Interviewer: The target is a PD-(D/E)XK nuclease domain-containing protein from Gammaproteobacteria, or perhaps one domain of it. The binder is an 81-residue minibinder.
Target sequence: MFSPDSSLYPWVMKFIEVTTNMCRKDLLNDISSTFQELGFSESTSSKPMTYLRNVKYPSIFPDKSDYAHFVVHTPMRTIQVVAKFQESSGTAIEKLGYTVMDAARSSYDDYLVVCGGSELLKHDRAIEFLNSYRSSAPKLTAVTVEELASFLGPDLGRHAA
Starting binder sequence: PSSGMQMSVEELLALAARRRKEVEARRASGGSSSERFLRAIEEFADILERYAAKFAEHGTDDEALQRQFNAEGEAALDKVQ

Computed backbone of the complex, before any changes:
């Protein structure tokens, strides 16, 4: 059993925690900024060309709820959006498997995972894994933040580019 | 053993390298990360690397060096809080 009180350098863990939280917040801001640049407005109601934050939905586990980081309403479809900050070697296969199962159950038209943060030397291994499971989760697509605008572009018509 | 830390020289260097890669990736993406945030992570990595070298030379059990590491680290932490 490990305790923060027994650490010789407690500031190290605190620094990691603080900056990890900042990195996650920056990812969410990058996503929402991309939505806004594409002409979406933040809303508390479901209207075309809006997105909602922290949208409650039923969890895989009975009697529990999960929250989607965003739900985007394009003129063509509804998209559940999950942001994932990808850490080197720290991304457990169990977490990715959960995402596939969650996507398979989604009540929205599509399920989009937007991956950001420090990408190690491998070509977004998590993205490749998630996208390889479309036979099990047909609604699932995983992209980088940079690919987000291109993913949504077709829905907006070719005029908003 | 009794420490929750894996603060060998190798662990300090590995952590620093991982944080630098994170900064490189965020700058390459052109995201909304503030320069202050990115510089704070770079300073964190700088501190880890400098003290990894000092611990490699003087031993990881050098108490004066441990105190200096903590003092510099806590100052860096204050900048991000």
């Amino acid at each position: 059993m490990f305790s923060p009180d027994s650490s010789l350098y407690p500031w190290v863990m605190k620094f990691i925690e603080v900056t990890t939280n900042m990195c996650r917040k920056d990812l969410l801001n990058d996503i929402s900024s991309t939505f806004q640049e594409l002409g979406f407005s933040e809303s508390t109601s479901s209207k075309p060309m809006t997105y909602l934050r922290n949208v409650k939905y039923p969890s895989i586990f009975p009697d529990k709820s999960d929250y989607a980081h965003f739900v985007v309403h394009t003129p063509m479809r509804t998209i559940q959006v999950v942001a994932k900050f990808q850490e080197s070697s720290g991304t457990a296969i169990e977490k990715l498997g959960y995402t596939v199962m969650d996507a398979a159950r989604s009540s929205y038209d599509d399920y989009l995972v937007v991956c950001g943060g420090s990408e190690l030397l491998k070509h977004d291994r998590a993205i490749e894994f998630l996208n390889s499971y479309r036979s099990s989760a047909p609604k699932l697509t995983a992209v980088t933040v940079e690919e987000l605008a291109s993913f949504l572009g077709p829905d907006l018509g070719r005029h908003a580019a | 053993p009794s420490s929750g830390m894996q603060m060998s020289v190798e662990e300090l260097l590995a952590l620093a390298a991982r944080r630098r890669k994170e900064v490189e990736a965020r700058r390459a993406s052109g995201g909304s990360s503030s320069e202050r945030f990115l510089r704070a992570i770079e300073e964190f990595a700088d501190i880890l690397e400098r003290y990894a070298a000092k611990f490699a030379e003087h031993g990881t059990d050098d108490e004066a060096l441990q105190r200096q590491f903590n003092a510099e680290g806590e100052a860096a932490l204050d900048k991000v809080q």
How does the starting design sit?

Designer: Its three helices cover a largely helical face of the target. In the middle, the binder's F44 and L77 pack around the target's W11 and F15. At one end, binder residues Q66, F69 and N70 gather at Y9, and N70 also hydrogen-bonds to W11 and to the backbone of L8. At the other, F37 rests on T19, M22 and C23, R26 forms a salt bridge with D26, and S32 hydrogen-bonds to D30. Every structure and every binding effect I describe is a model's prediction, not a measurement.

Interviewer: Start on helix 1. What does K21L + E22T do to binding?

Designer: Nothing notable; predicted binding holds steady, so the starting design remains the current lead. K21 only brushes the target's S118, and L21 finds no lasting contact. E22 packs on S118, while T22 packs on E87 instead. Nearby, R19 gains a salt bridge with E87 and R26 gains one with D30, but R26 loses its packing on C23. Perhaps these gains and losses cancel.

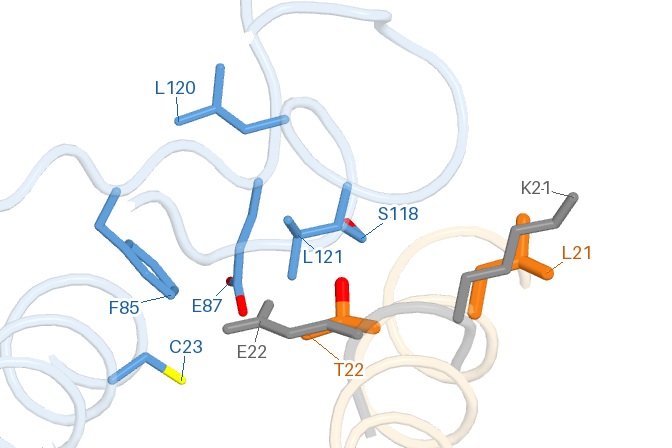
K21L + E22T near the target's E87 and S118, with the old side chains gray, the new ones orange and the target's residues blue. Each close-up shows one of several predicted models, with close polar atoms joined by dashes; the discussion ignores those that don't recur across predictions.

Interviewer: Now R26H on helix 1 with L77M on helix 3. How does the variant look for binding?

Designer: Poor; binding is predicted to deteriorate, and neither change is kept. R26 packs on the target's C23 and D26 and forms a salt bridge with D26. L77 packs on W11, K14 and F15. With both replaced, the model no longer settles on a trustworthy placement, so the new contacts can't be read. Histidine usually carries less positive charge than arginine, which may weaken the pairing with D26, but the two changes can't be separated.

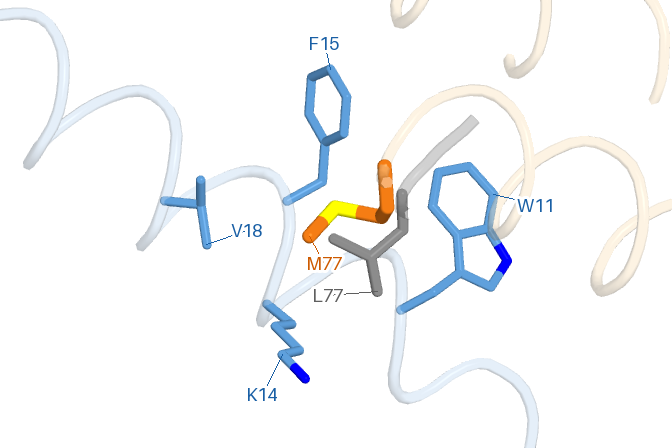
L77M beside the target's W11, K14 and F15.

Interviewer: Can you tell me whether I41M + A76L improves or worsens binding to the target?

Designer: Improves it, by prediction, and both changes carry forward into the current lead. On helix 2, I41 packs on the target's T19, whereas M41 only grazes F15. On helix 3, A76 just grazes F15, and L76 packs on it firmly. L48, unchanged, also comes to rest on W11. A likely reason is that leucine's larger greasy side chain covers more of F15 than alanine can, though the pair was tested only together.

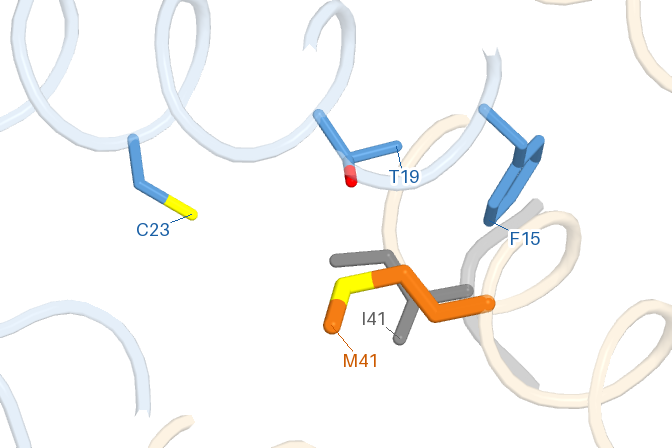
I41M near the target's F15 and T19.

Interviewer: Which direction does the affinity for the target move with E22A + S29E?

Designer: Downward, the model predicts, so the current lead stands. Both residues are on helix 1. In this lead E22 lightly touches the target's E87 and S118; A22 keeps only the touch on E87. S29 sits near E146, and E29 leans towards G117 and L121 without gripping either. The backbone hydrogen bond from S32 to D30 also disappears, which may be part of the cost.

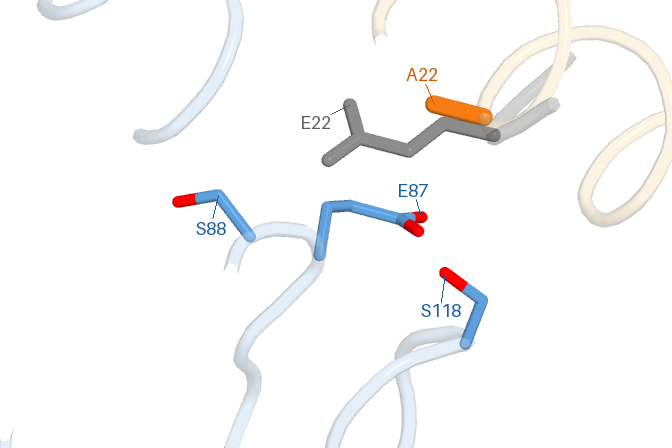
E22A near the target's E87 and S118.

Interviewer: What does K21E + F37L do to binding?

Designer: It strengthens binding by a large margin, as predicted, and both changes join the current lead. K21 has no steady contact on the target. E21 packs on S118, forms a salt bridge with K122 and hydrogen-bonds to H123. On helix 2, L37 keeps F37's packing on T19 and M22 but gives up C23. R18 also gains a salt bridge with E119 and packs on H123. Swapping a positive charge for a negative one near K122 is a plausible source of the gain, but F37L came with it.

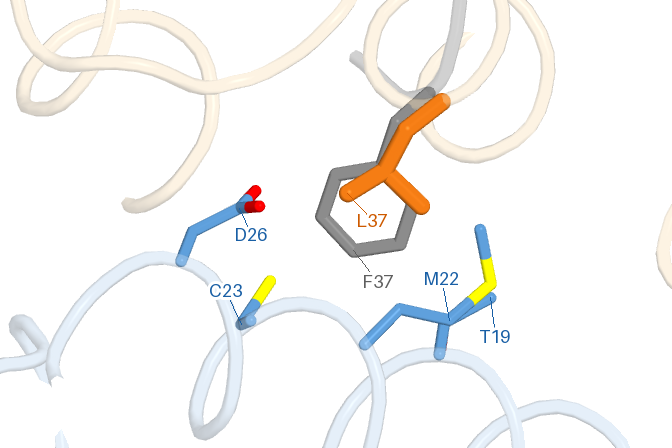
F37L beside the target's T19, M22 and C23.

Interviewer: How does M7K + E74K look for binding?

Designer: Poor; predicted binding deteriorates badly, and neither change is kept. M7, in the opening loop, packs on the target's Y9, and K7 holds nothing steadily. On helix 3, E74 packs on W11, while K74 hardly meets it. Further away, R18 loses both E119 and H123, and E21 loses its hydrogen bond to H123. Charged lysine probably suits the greasy contact with Y9 less well than methionine, though E74K may matter as much.

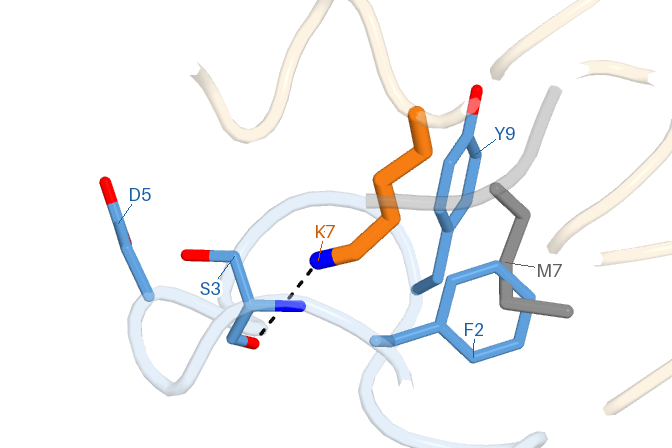
M7K near the target's Y9 and F2.

Interviewer: Can you tell me whether M5R + E22L improves or worsens binding to the target?

Designer: Worsens it, according to the prediction, so the current lead is unchanged. E22 now has a fuller role: it packs on the target's F85 and G117 and hydrogen-bonds to S118, both side chain and backbone. L22 packs on E87 instead. In the loop, M5 grazes D5, and R5 gains a backbone-to-backbone hydrogen bond with L8. Leucine's side chain cannot hydrogen-bond to S118, which may explain some of the loss.

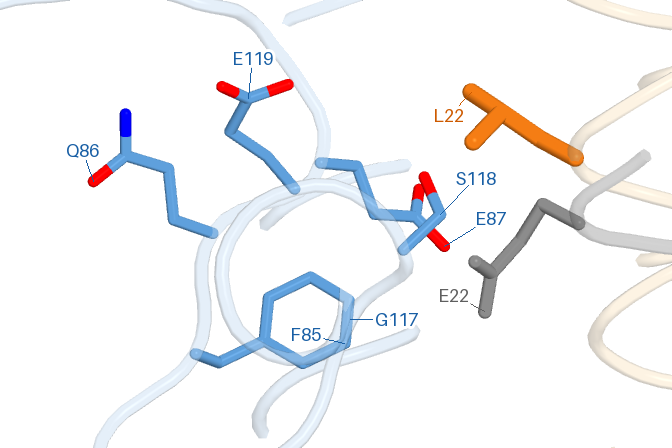
E22L near the target's F85, E87, G117 and S118.

Interviewer: Which direction does the affinity for the target move with L37F + L76A?

Designer: Downward, and far, in the prediction; the current lead keeps both leucines. F37 does regain packing on the target's C23 while holding T19 and M22. A76, however, loses F15 altogether. On helix 1, R18 and E21 also lose contacts with H123. Alanine is probably too small to cover F15, but this variant can't say how much each change costs.

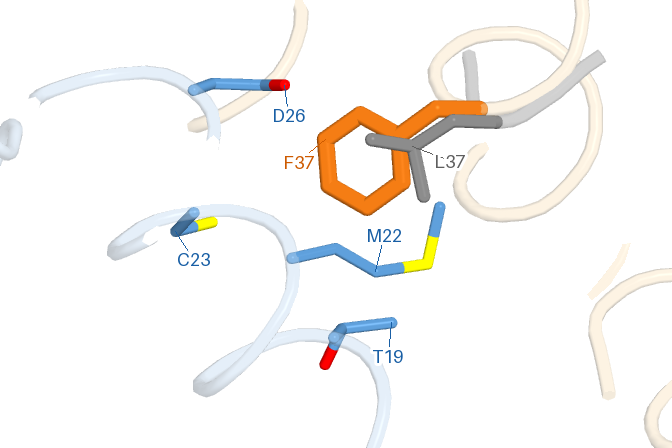
L37F beside the target's T19, M22 and C23.

Interviewer: What does R26I + E74R do to binding?

Designer: It weakens binding severely, by prediction, and is dropped. In the current lead, R26 packs on the target's C23 and pairs with D26, while E74 packs on W11. The model again finds no reliable placement for the variant, so there are no new contacts to interpret. Isoleucine has no charge to offer D26, a likely part of the problem, with E74R's share unknown.

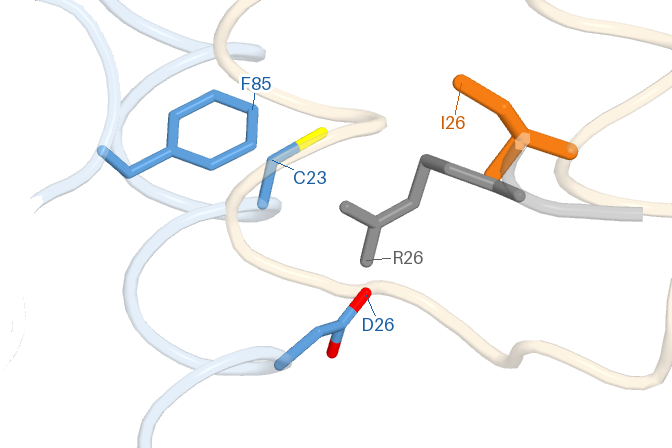
R26I, laid onto the earlier design's pose, near the target's C23 and D26.

Interviewer: How does S34H + Q66L look for binding?

Designer: Poor; binding is predicted to deteriorate, and the current lead stays. Locally that is surprising. In the loop after helix 1, S34 only brushes the target's D26, while H34 packs on it and hydrogen-bonds to it. On helix 3, L66 keeps Q66's packing on Y9 and adds L8. Against that, S33 loses its hydrogen bond to D26, and N70 trades Y9 for W11. These contacts don't really explain the result.

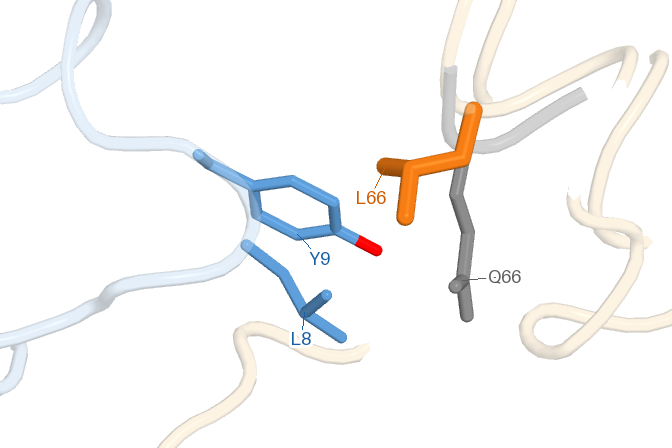
Q66L near the target's L8 and Y9.

Interviewer: Can you tell me whether R19L + S32H improves or worsens binding to the target?

Designer: Worsens it, and by a lot, in the model's estimate; neither change is kept. On helix 1, R19 hydrogen-bonds to the target's T19 and T20, and L19 touches nothing steadily. In the loop, H32 keeps the backbone hydrogen bond to D30 but loses the serine side chain's bonds to D30 and to the backbone of D26. R18 also lets go of E119 and H123. Leucine's inability to replace R19's hydrogen bonds is one likely cost.

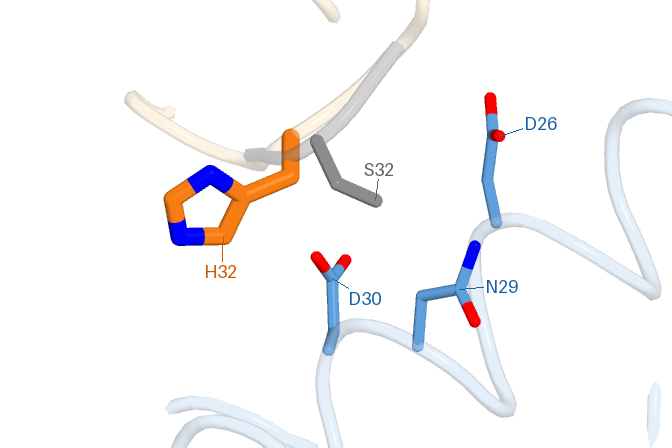
S32H near the target's D26 and D30.

Interviewer: Which direction does the affinity for the target move with F69W + G73W?

Designer: Downward, by a large predicted step, so the current lead holds. Both residues are on helix 3. F69 packs on the target's Y9 and W11, while W69 packs on L8 and V12. G73 merely brushes W11, and W73 packs on W11 and F15. The whole pose shifts, and R18 and E21 lose their partners E119 and H123. Two bulky tryptophans may be more than this surface can take without displacing the binder.

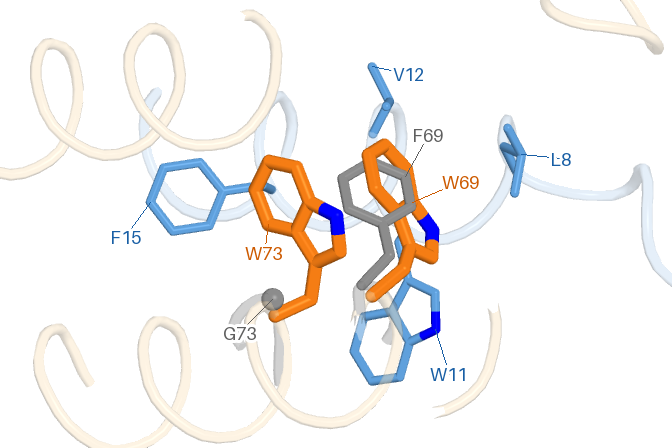
F69W + G73W near the target's W11, V12 and F15, with the old binder laid onto the new pose.

Interviewer: What does E22N + V80T do to binding?

Designer: It weakens binding, the prediction says, and the current lead remains. N22 keeps a hydrogen bond to the target's S118 but loses the one to its backbone, along with the packing on F85 and G117. At the end of helix 3, T80 still packs on F15, as V80 does. R26 gains a salt bridge with E87, yet R18 and E21 lose contacts with H123. Asparagine's shorter side chain may not reach as much as glutamate's.

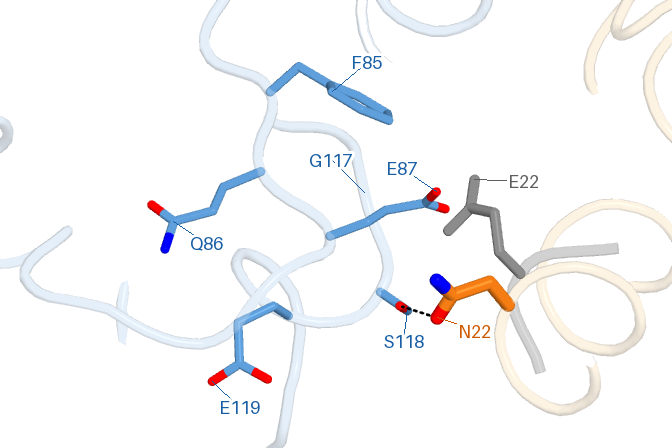
E22N near the target's F85, G117 and S118.

Interviewer: How does Q6F + S32R look for binding?

Designer: Poor; predicted binding deteriorates, and both changes are discarded. In the first loop, Q6 grazes the target's L8 and Y9, and F6 grazes only Y9. R32 gains salt bridges with D30 and E37 and keeps the backbone hydrogen bond to D30, but the serine side chain's bonds are gone. R18 and E21 also lose contacts with H123. Those losses may outweigh the new charge pairs.

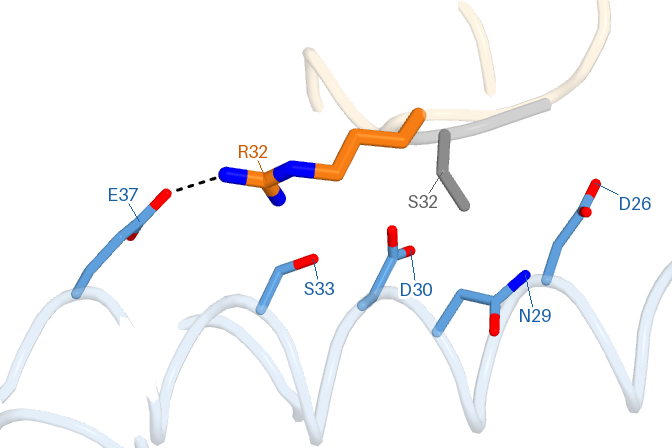
S32R near the target's D26, D30 and E37.

Interviewer: Can you tell me whether E22L + Y51F improves or worsens binding to the target?

Designer: Worsens it, with a large predicted drop, so the current lead stays put. Y51, on helix 2, has no steady contact on the target, and neither does F51. L22 again packs on E87 and loses E22's hydrogen bonds to S118 and its packing on F85 and G117. That points towards E22L as the costlier change, without proving it.

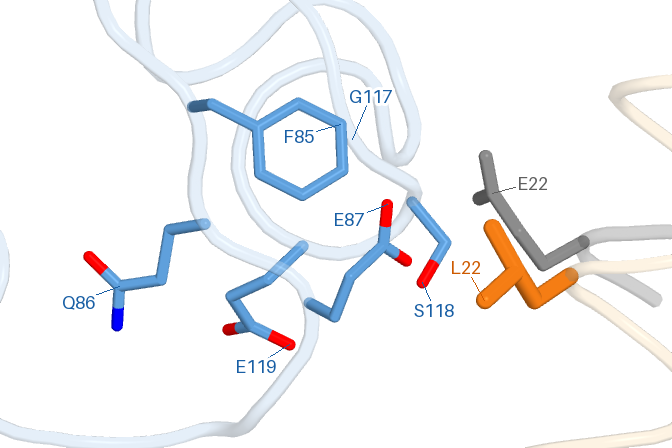
E22L near the target's F85, E87 and S118.

Interviewer: Which direction does the affinity for the target move with F69M + L76V?

Designer: Downward, and far, by prediction; neither change is adopted. Locally, little is lost: M69 still packs on the target's Y9 and W11, and V76 packs on F15 and adds W11. The visible losses are on helix 1, where R18 gives up E119 and H123 and E21 gives up its hydrogen bond to H123. Why changes on helix 3 should cause that, the contacts don't say.

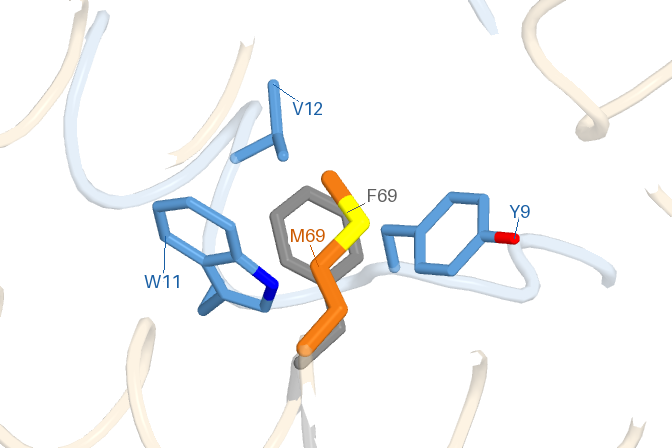
F69M near the target's Y9 and W11.

Interviewer: So which design finishes best?

Designer: The one carrying K21E + F37L + I41M + A76L, predicted to bind far better than the start.
Final binder sequence: PSSGMQMSVEELLALAARRREEVEARRASGGSSSERLLRAMEEFADILERYAAKFAEHGTDDEALQRQFNAEGEALLDKVQ

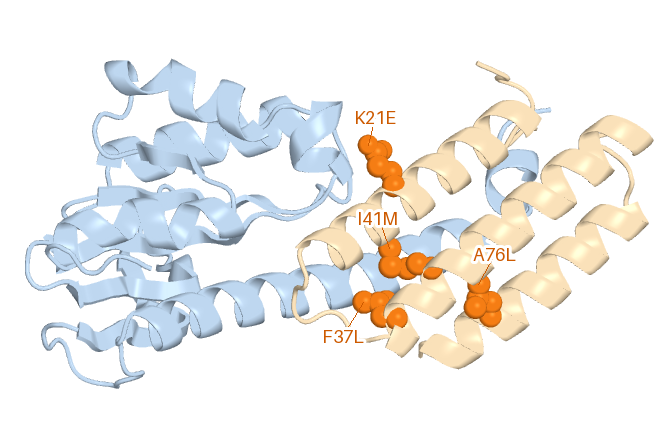
The whole final complex, with the target pale blue, the binder pale orange and the side chains that differ from the start shown as orange spheres.

Interviewer: What does this target want from a binder?

Designer: The predictions favor a greasy center flanked by well-placed charge and hydrogen bonds. Around the target's W11 and F15, they favor F44, L77 and a leucine at 76; alanine and valine there both came with large losses, though never alone. At Y9, they favor keeping F69, since tryptophan and methionine each appeared in much weaker variants.

On helix 1, they favor a negative residue at 21, facing K122 and H123, and glutamate at 22, beside S118. Alanine, asparagine and leucine at 22 all accompanied losses; threonine was neutral, but only in the starting design. Arginine at 26 suits D26, and both variants replacing it lost a reliable pose. R19, which bonds to T19 and T20, also looks worth keeping, as does the small, polar S32 near D26 and D30.

What to avoid, with the same caution about paired changes, is lysine at 7 or 74, extra bulk at 69 and 73, and trading helix 1's polar contacts for greasy ones. A new local contact is no guarantee either: several variants gained one and were still predicted to bind worse.